# Varying a nanobody against a lumazine-binding protein

The target is a lumazine-binding protein from Pseudomonadota, or possibly one domain of it: MEAERQAIEAVVRDYVEGMVRADATLLRGAFHPDSRIVGHFGPDLQWISPEAFIAGLQAKGPVVAEGEAPVWRLESLDLTGDTALAKVTDVYAGLDFTDYLSLLKIDGRWRIVHKLFHLHG

The starting binder is a 125-residue nanobody: EVQLVESGGGLVQPGGSLRLSCAASGFIFRFFAMSWVRQAPGKGLEWIGRIEFNGGTSYNPSLKSLVTISRDNSKNTLYLQMNSLRAEDTATYYCAKPNFLEALPDGDLDGLNYWGQGTTVTVSS

Predicted complex (target, then binder):
């Protein structure tokens, strides 16, 4: 239980770090390749694959300085067997988000299988 | 709501120059690639070019020598400079944007999901 929670938090950390640094290795490690990233960015509906997410982030480049820690928090984690739901708040490029992450343990590893996000305005 | 408002169109003599503007609101302009597209009377849409959020540009090869796209993120404004204008450049000119994080290939119009109303340029003596 505690080891599983720590493993899930590490995956969430890799996601947030990967996102703010446009780091494809971290993001591919955090997301299952068949996952989807879904939500509204202002007026724009996003419904994209992790590879499209990575490509878009890399086109923009890192949004934090080298060594700068991202601002994020795991607000809640609901763990049942090999499934989990995580609520995360994070800051990307000065914008505040709430993420609802669905995770699954696959071949001994936790992976994000869905990200549903809300941009606070 | 997303709004794109083109301006600067009008009547111009052959060989003249014109700068069009596109005022953007309702979205975080600095994060988006922006495109110019035109439609001559009775013709289909013709992609002119795109400017990335970082200022990199891509142009329709047939128009590359005639146009320059620029942006001013502090004013949420996209520009199209046109030089050595000809009668065949008579058209309605549109600015357009894609969805966030959309990476469009050159010439793609289908991924442009918000369009302005257009401004008309007439090249006539």
């Amino acid at each position: 239980m505690e080891a599983e929670r720590q493993a899930i938090e590490a995956v969430v950390r890799d996601y947030v770090e990967g996102m703010v640094r446009a780091d494809a290795t971290l993001l591919r490690g955090a997301f299952h390749p068949d996952s989807r990233i879904v939500g509204h960015f202002g007026p724009d509906l996003q419904w994209i694959s992790p590879e499209a997410f990575i490509a878009g982030l890399q086109a923009k480049g890192p949004v934090v300085a080298e060594g700068e820690a991202p601002v994020w928090r795991l607000e809640s984690l609901d763990l049942t067997g090999d499934t989990a739901l995580a609520k995360v708040t994070d800051v990307y490029a000065g914008l505040d988000f709430t993420d609802y992450l669905s995770l699954l343990k696959i071949d001994g590893r936790w992976r994000i299988v869905h990200k549903l996000f809300h941009l606070h305005g | 709501e997303v709004q794109l408002v083109e301006s600067g169109g009008g009547l111009v003599q052959p060989g003249g120059s014109l700068r069009l503007s596109c005022a953007a609101s309702g979205f975080i302009f600095r994060f988006f690639a922006m495109s110019w597209v035109r439609q001559a009377p009775g013709k289909g849409l013709e992609w002119i070019g795109r400017i990335e959020f970082n200022g990199g540009t891509s142009y329709n090869p047939s128009l590359k020598s005639l146009v320059t796209i620029s942006r001013d993120n502090s004013k949420n404004t996209l520009y199209l400079q046109m030089n050595s204008l000809r009668a065949e450049d008579t058209a309605t000119y549109y600015c357009a944007k894609p969805n966030f994080l959309e990476a469009l290939p050159d010439g793609d119009l289908d991924g442009l999901n918000y369009w302005g109303q257009g401004t008309t340029v007439t090249v006539s003596s």

The site spans target strands carrying F41, D44, Q46, Y92 and L95, a helix carrying G56, L57 and K60, and loop residues such as P43, P62 and A93. Numbering runs sequentially along each chain, with no antibody scheme.

All structures and shifts in binding here are computed, and none has been checked by experiment. Each trial is compared with the parent, the best design up to that point.

## Trial 1: F to Y at position 32

In the binder's CDR1 loop, F32 rests against target F41 and D44. How would tyrosine alter the interaction?

Prediction: It would strengthen it. Y32 keeps both contacts and adds a hydrogen bond to D44, while binder N99 gains one to target Q46. The added hydroxyl probably suits the acidic neighbor. This variant becomes the parent.

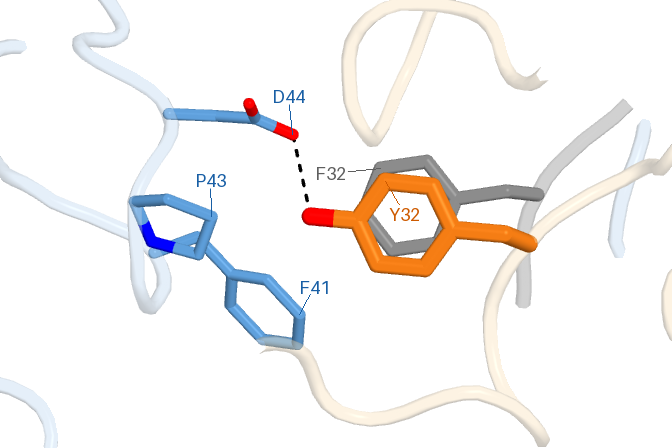
F to Y at position 32, with the old side chain gray, the new one orange, and target F41, P43 and D44 blue. The close-ups each come from a single predicted structure, whose polar contacts are dashed; a bond that most other predictions lack is treated as absent in the text.

## Trial 2: F to I at position 31

Binder F31 touches target F41, A93 and L95, and its backbone bonds to K60. Is the effect of isoleucine on affinity positive, negative, or null?

Prediction: Positive. I31 retains only F41 and K60, and binder N113 gains a hydrogen bond to target D44. Some packing is lost nearby too, so the contacts do not clearly explain the gain. I31 is carried forward.

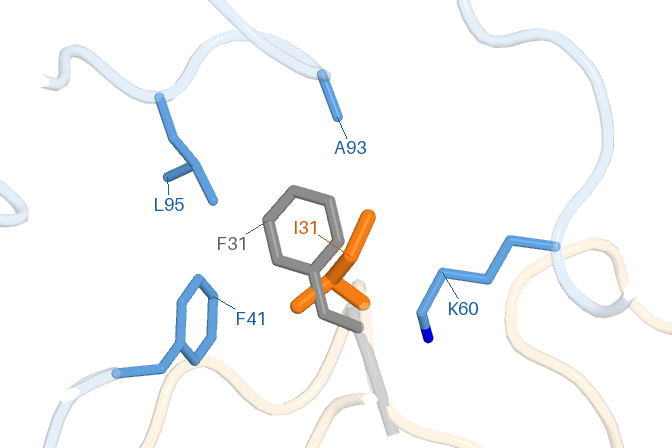
F to I at position 31, beside target F41, K60, A93 and L95.

## Trial 3: P to I at position 98, L to F at position 101

In CDR3, P98 grazes target D44, while L101 meets target I48, F53, G56 and K60. Would these changes compromise the binder's hold?

Prediction: Yes, they likely would. I98 stays peripheral, and F101 trades target G56 and K60 for Q46 and L57. Losing proline may loosen the loop, though this trial cannot separate the changes. The parent stays.

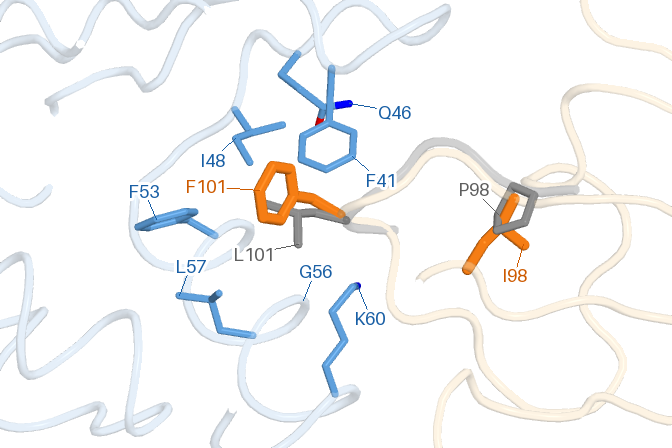
P to I at position 98 and L to F at position 101, with target Q46, I48, F53 and L57.

## Trial 4: F to D at position 100

Binder F100 lies against target F41 and K60, with a backbone hydrogen bond to D44. How would aspartate affect the interaction?

Prediction: It would weaken it greatly. The binder cannot be placed reliably, so its new contacts are unknown. A negative charge is plausibly costly beside target F41 and D44. The parent keeps F100.

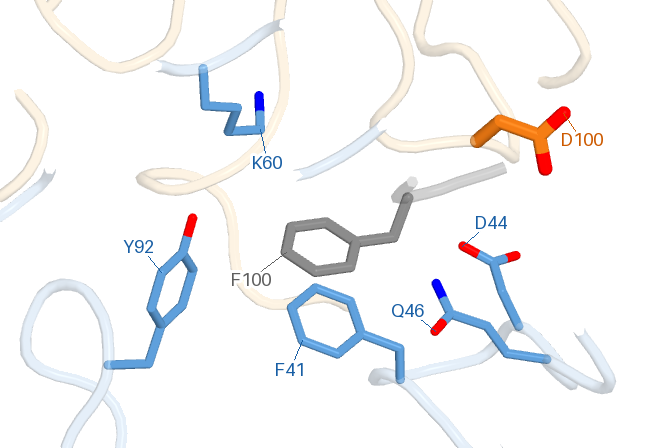
F to D at position 100, near target F41, D44 and K60.

## Trial 5: F to H at position 100

Histidine preserves an aromatic ring where binder F100 meets target F41 and K60. Is its effect on affinity positive, negative, or null?

Prediction: Strongly negative. Again no dependable bound arrangement emerges. Aromaticity alone appears insufficient, perhaps because histidine is too polar for this spot. The change is dropped.

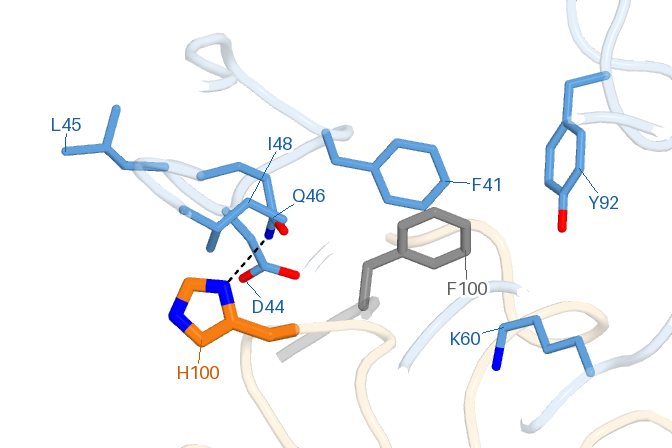
F to H at position 100, among target F41, D44, Q46 and K60.

## Trial 6: N to K at position 54, N to R at position 99

N54 in CDR2 brushes target K60. Binder N99 touches target D44 and hydrogen-bonds to Q46 and the L45 backbone. Would two basic replacements compromise the hold?

Prediction: Unlikely; the hold would probably tighten. K54 bonds to the backbone of target P62, while R99 gives up the asparagine's bonds. Binder I28 and I31 gain contact with target F41 and Y92, respectively. Lysine's reach may help, but neither change is tested alone. Both enter the parent.

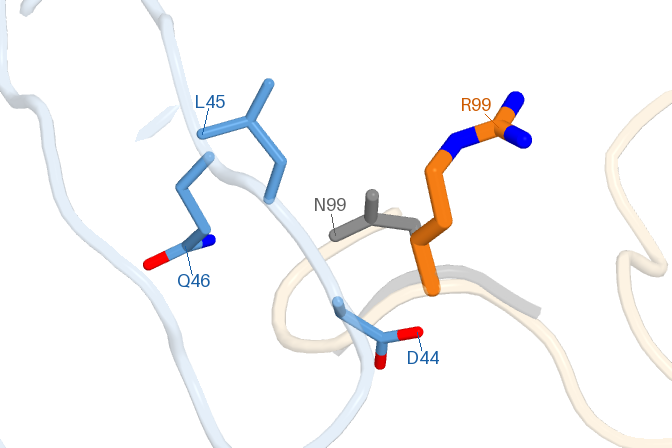
N to R at position 99, beside target D44, L45 and Q46.

## Trial 7: L to F at position 101

Binder L101 now contacts target F53, G56, L57 and K60. How would phenylalanine alone change the interaction?

Prediction: It likely wouldn't change its strength. The ring keeps target F53 and shifts toward F41, Q46 and I48, while CDR1 loses some contacts. Gains and losses may cancel, and the parent stands.

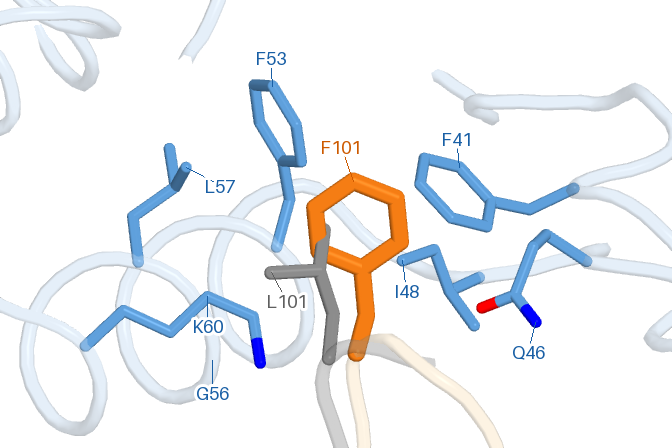
L to F at position 101, with target F41, I48, F53 and K60.

## Trial 8: F to L at position 53

The binder's own F53, in CDR2, leans on target K60 and V63. Is leucine's effect on affinity positive, negative, or null?

Prediction: Negative. L53 keeps K60 but loses V63, and binder I31 parts from target Y92. The larger ring probably spans this surface better, so F53 stays.

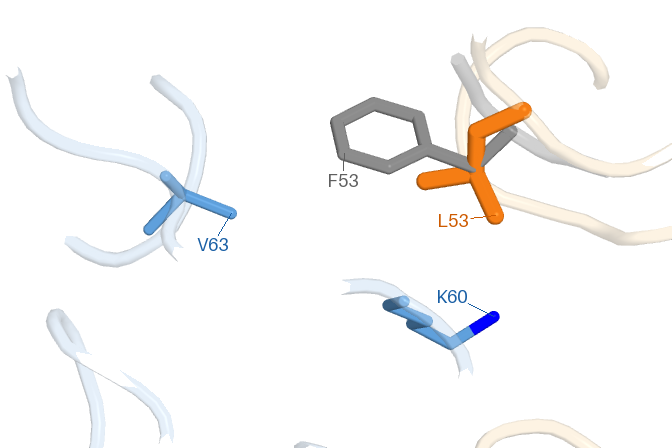
F to L at position 53, next to target K60 and V63.

## Trial 9: F to I at position 27, F to P at position 100, L to F at position 101

Binder F27 touches target P43. Binder F100 meets target F41 and K60, its backbone bonding to D44 and Q46, and L101 lies along the target helix. Would replacing all three compromise the hold?

Prediction: Unlikely; it would probably tighten. I27 keeps the P43 contact. P100 fits against target F41, D44 and Q46 and accepts a backbone hydrogen bond from K60, while F101 reaches target F41, L57, K60 and Y92. Proline may stiffen the loop and seat the neighboring ring, though no single change can be credited. All three are carried forward.

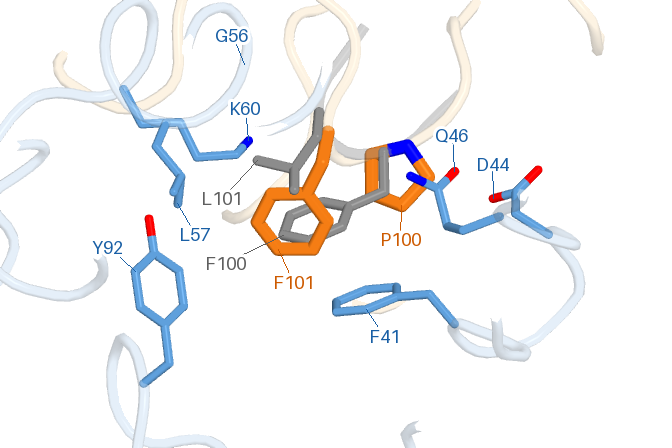
F to P at position 100 and L to F at position 101, among target F41, D44, K60 and Y92.

## Trial 10: I to V at position 27, Y to N at position 32, K to H at position 97

Binder I27 contacts target P43. Binder Y32 touches target F41 and bonds to D44, which also forms a salt bridge with binder K97. How would these shorter residues alter the interaction?

Prediction: They would weaken it sharply. V27 only skims P43, and neither N32 nor H97 holds a lasting contact. Stripping partners from target D44 is a likely cause. None is kept.

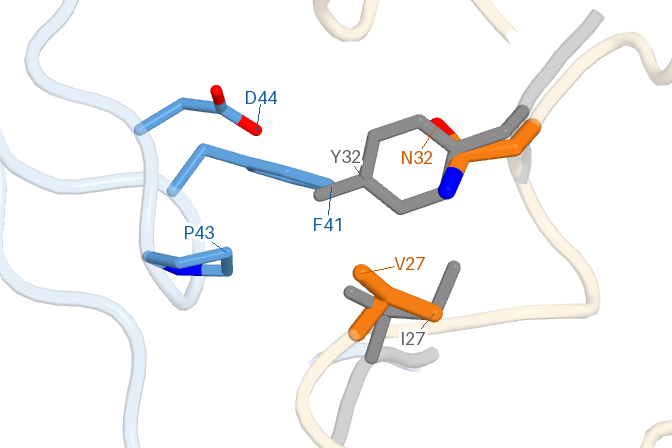
I to V at position 27 and Y to N at position 32, with target F41, P43 and D44.

## Trial 11: I to V at position 28, A to I at position 103

I28 in CDR1 sits on target F41 and L95, and A103 in CDR3 on target A55. Is the combined effect on affinity positive, negative, or null?

Prediction: Negative, by a wide margin. There is no trustworthy model of the complex to explain why. Lost packing at 28 and crowding at 103 are both possible. The parent remains.

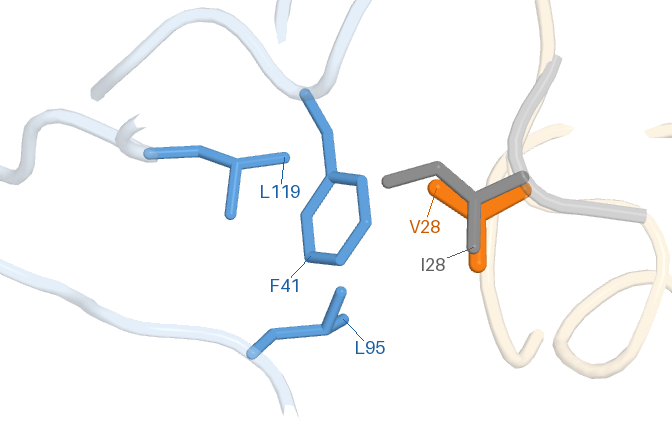
I to V at position 28, near target F41, L95 and L119.

## Trial 12: P to D at position 100

Binder P100 nestles against target F41, D44 and Q46 and bonds to K60. Would aspartate compromise the hold?

Prediction: Yes, probably severely. D100 retains only F41, and binder I28, K54 and F101 also lose contacts. As in trial 4, an acid seems ill suited to the neighborhood of target D44. Proline stays.

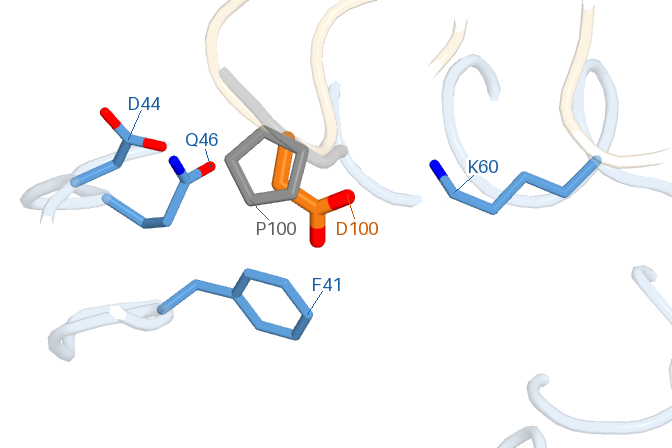
P to D at position 100, beside target F41, D44, Q46 and K60.

## Trial 13: R to Y at position 30, K to T at position 97, N to R at position 113

R30 in CDR1 bonds to the backbone of target A93, while K97 and N113 in CDR3 engage target D44. How would these changes affect the interaction?

Prediction: They would weaken it greatly. Y30 preserves the A93 bond and adds target L95, but T97 loses the salt bridge and R113 hardly reaches D44. A new bond from binder Y114 to D44 apparently cannot compensate. The set is discarded.

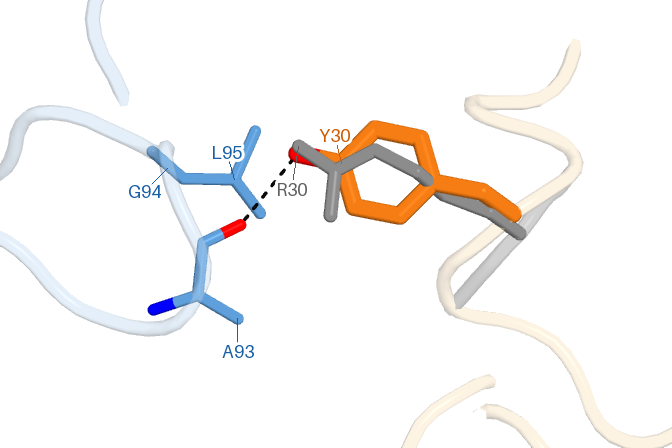
R to Y at position 30, with target A93, G94 and L95.

## Trial 14: R to S at position 99

In this parent, R99 touches target D44 and bonds to the L45 backbone. Is serine's effect on affinity positive, negative, or null?

Prediction: Essentially null. S99 makes only glancing contact with target D44 and Q46, suggesting that arginine's contacts add little overall. The parent keeps R99.

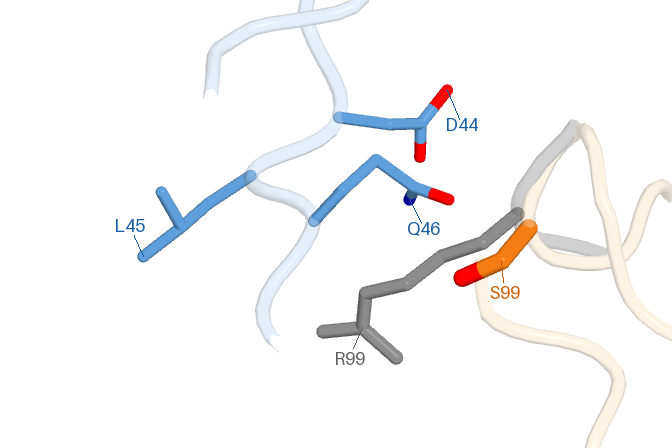
R to S at position 99, near target D44, L45 and Q46.

## Trial 15: P to E at position 100

This change puts a longer acid where binder P100 meets target F41, D44, Q46 and K60. Would it compromise the hold?

Prediction: Yes, likely by a lot. E100 forms a salt bridge with target K60 and a backbone bond to Q46, yet binder I28, I31 and K54 lose packing. The charge pair probably cannot repay the loss of proline's shape and the cost of an acid near D44. The parent is unchanged.

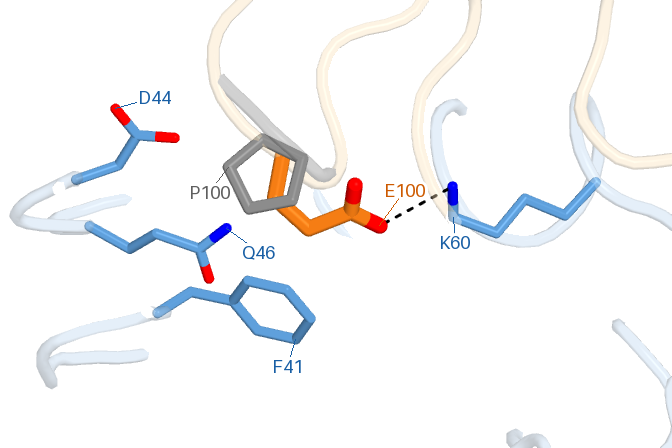
P to E at position 100, among target F41, D44, Q46 and K60.

## Trial 16: E to Y at position 52, E to D at position 102, N to A at position 113

Binder E52 and E102 lightly brush target A59 and G56, respectively, and binder N113 bonds to target D44. Is the joint effect on affinity positive, negative, or null?

Prediction: Strongly negative. Alanine cannot make the side-chain bond to D44, but without a reliable bound structure the cause remains open. None is carried forward.

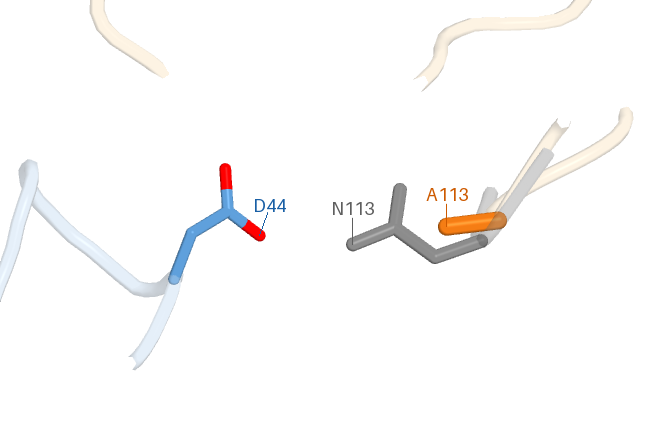
N to A at position 113, beside target D44.

## Trial 17: G to A at position 26, E to L at position 52, P to L at position 100

Binder G26 and E52 just reach target P43 and A59, respectively, while P100 sits against target F41, D44 and Q46. Would these changes weaken the interaction?

Prediction: Yes, greatly. A26 and L52 make no persistent contact, and L100 touches target F41 and K60 but leaves D44 and Q46. Hydrophobicity alone may not replace proline, although the other changes could contribute. The parent stands.

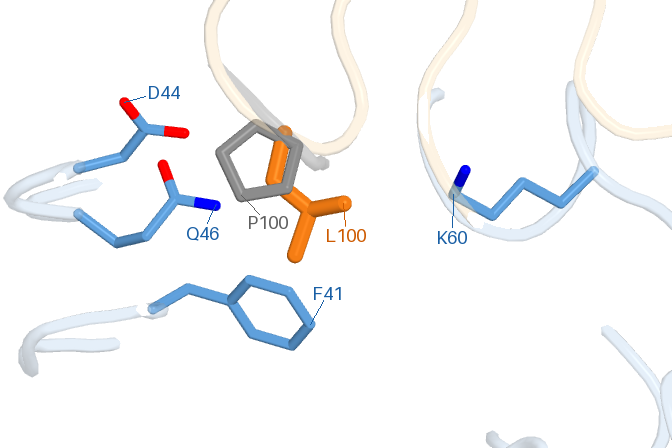
P to L at position 100, with target F41, D44, Q46 and K60.

## The resulting design

The best design overall is the variant from trial 9: EVQLVESGGGLVQPGGSLRLSCAASGIIFRIYAMSWVRQAPGKGLEWIGRIEFKGGTSYNPSLKSLVTISRDNSKNTLYLQMNSLRAEDTATYYCAKPRPFEALPDGDLDGLNYWGQGTTVTVSS

It differs from the start at I27, I31, Y32, K54, R99, P100 and F101, and is predicted to bind far better.

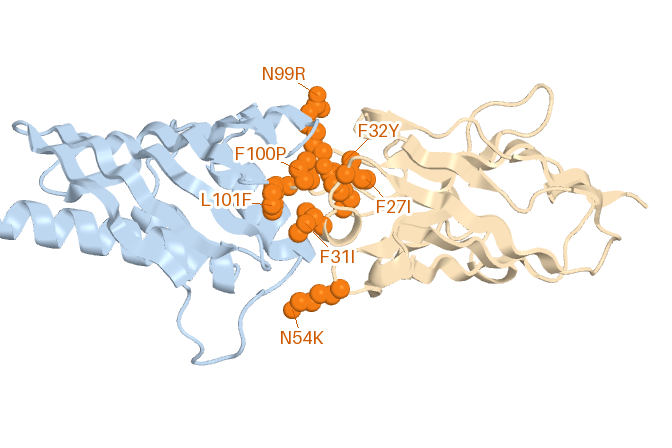
The final complex, with the target pale blue, the binder pale orange and side chains that differ from the start as orange spheres.

## What this target wants from a binder

The predictions favor polar partners around target D44: tyrosine at binder position 32, lysine at 97 and asparagine at 113. Variants that remove any of them from this network fare much worse, though always alongside other changes.

Around target F41 and L95, they favor nonpolar packing from binder I28, I31, P100 and F101, with F101 neutral when introduced alone. In CDR2, they prefer phenylalanine to leucine at 53, and the best design has a lysine at 54 reaching the backbone of target P62. Binder position 99 accepts arginine or serine about equally.

The clearest things to avoid are aspartate, glutamate and histidine at binder position 100. Each is predicted to weaken binding greatly, even when glutamate gains a salt bridge to target K60.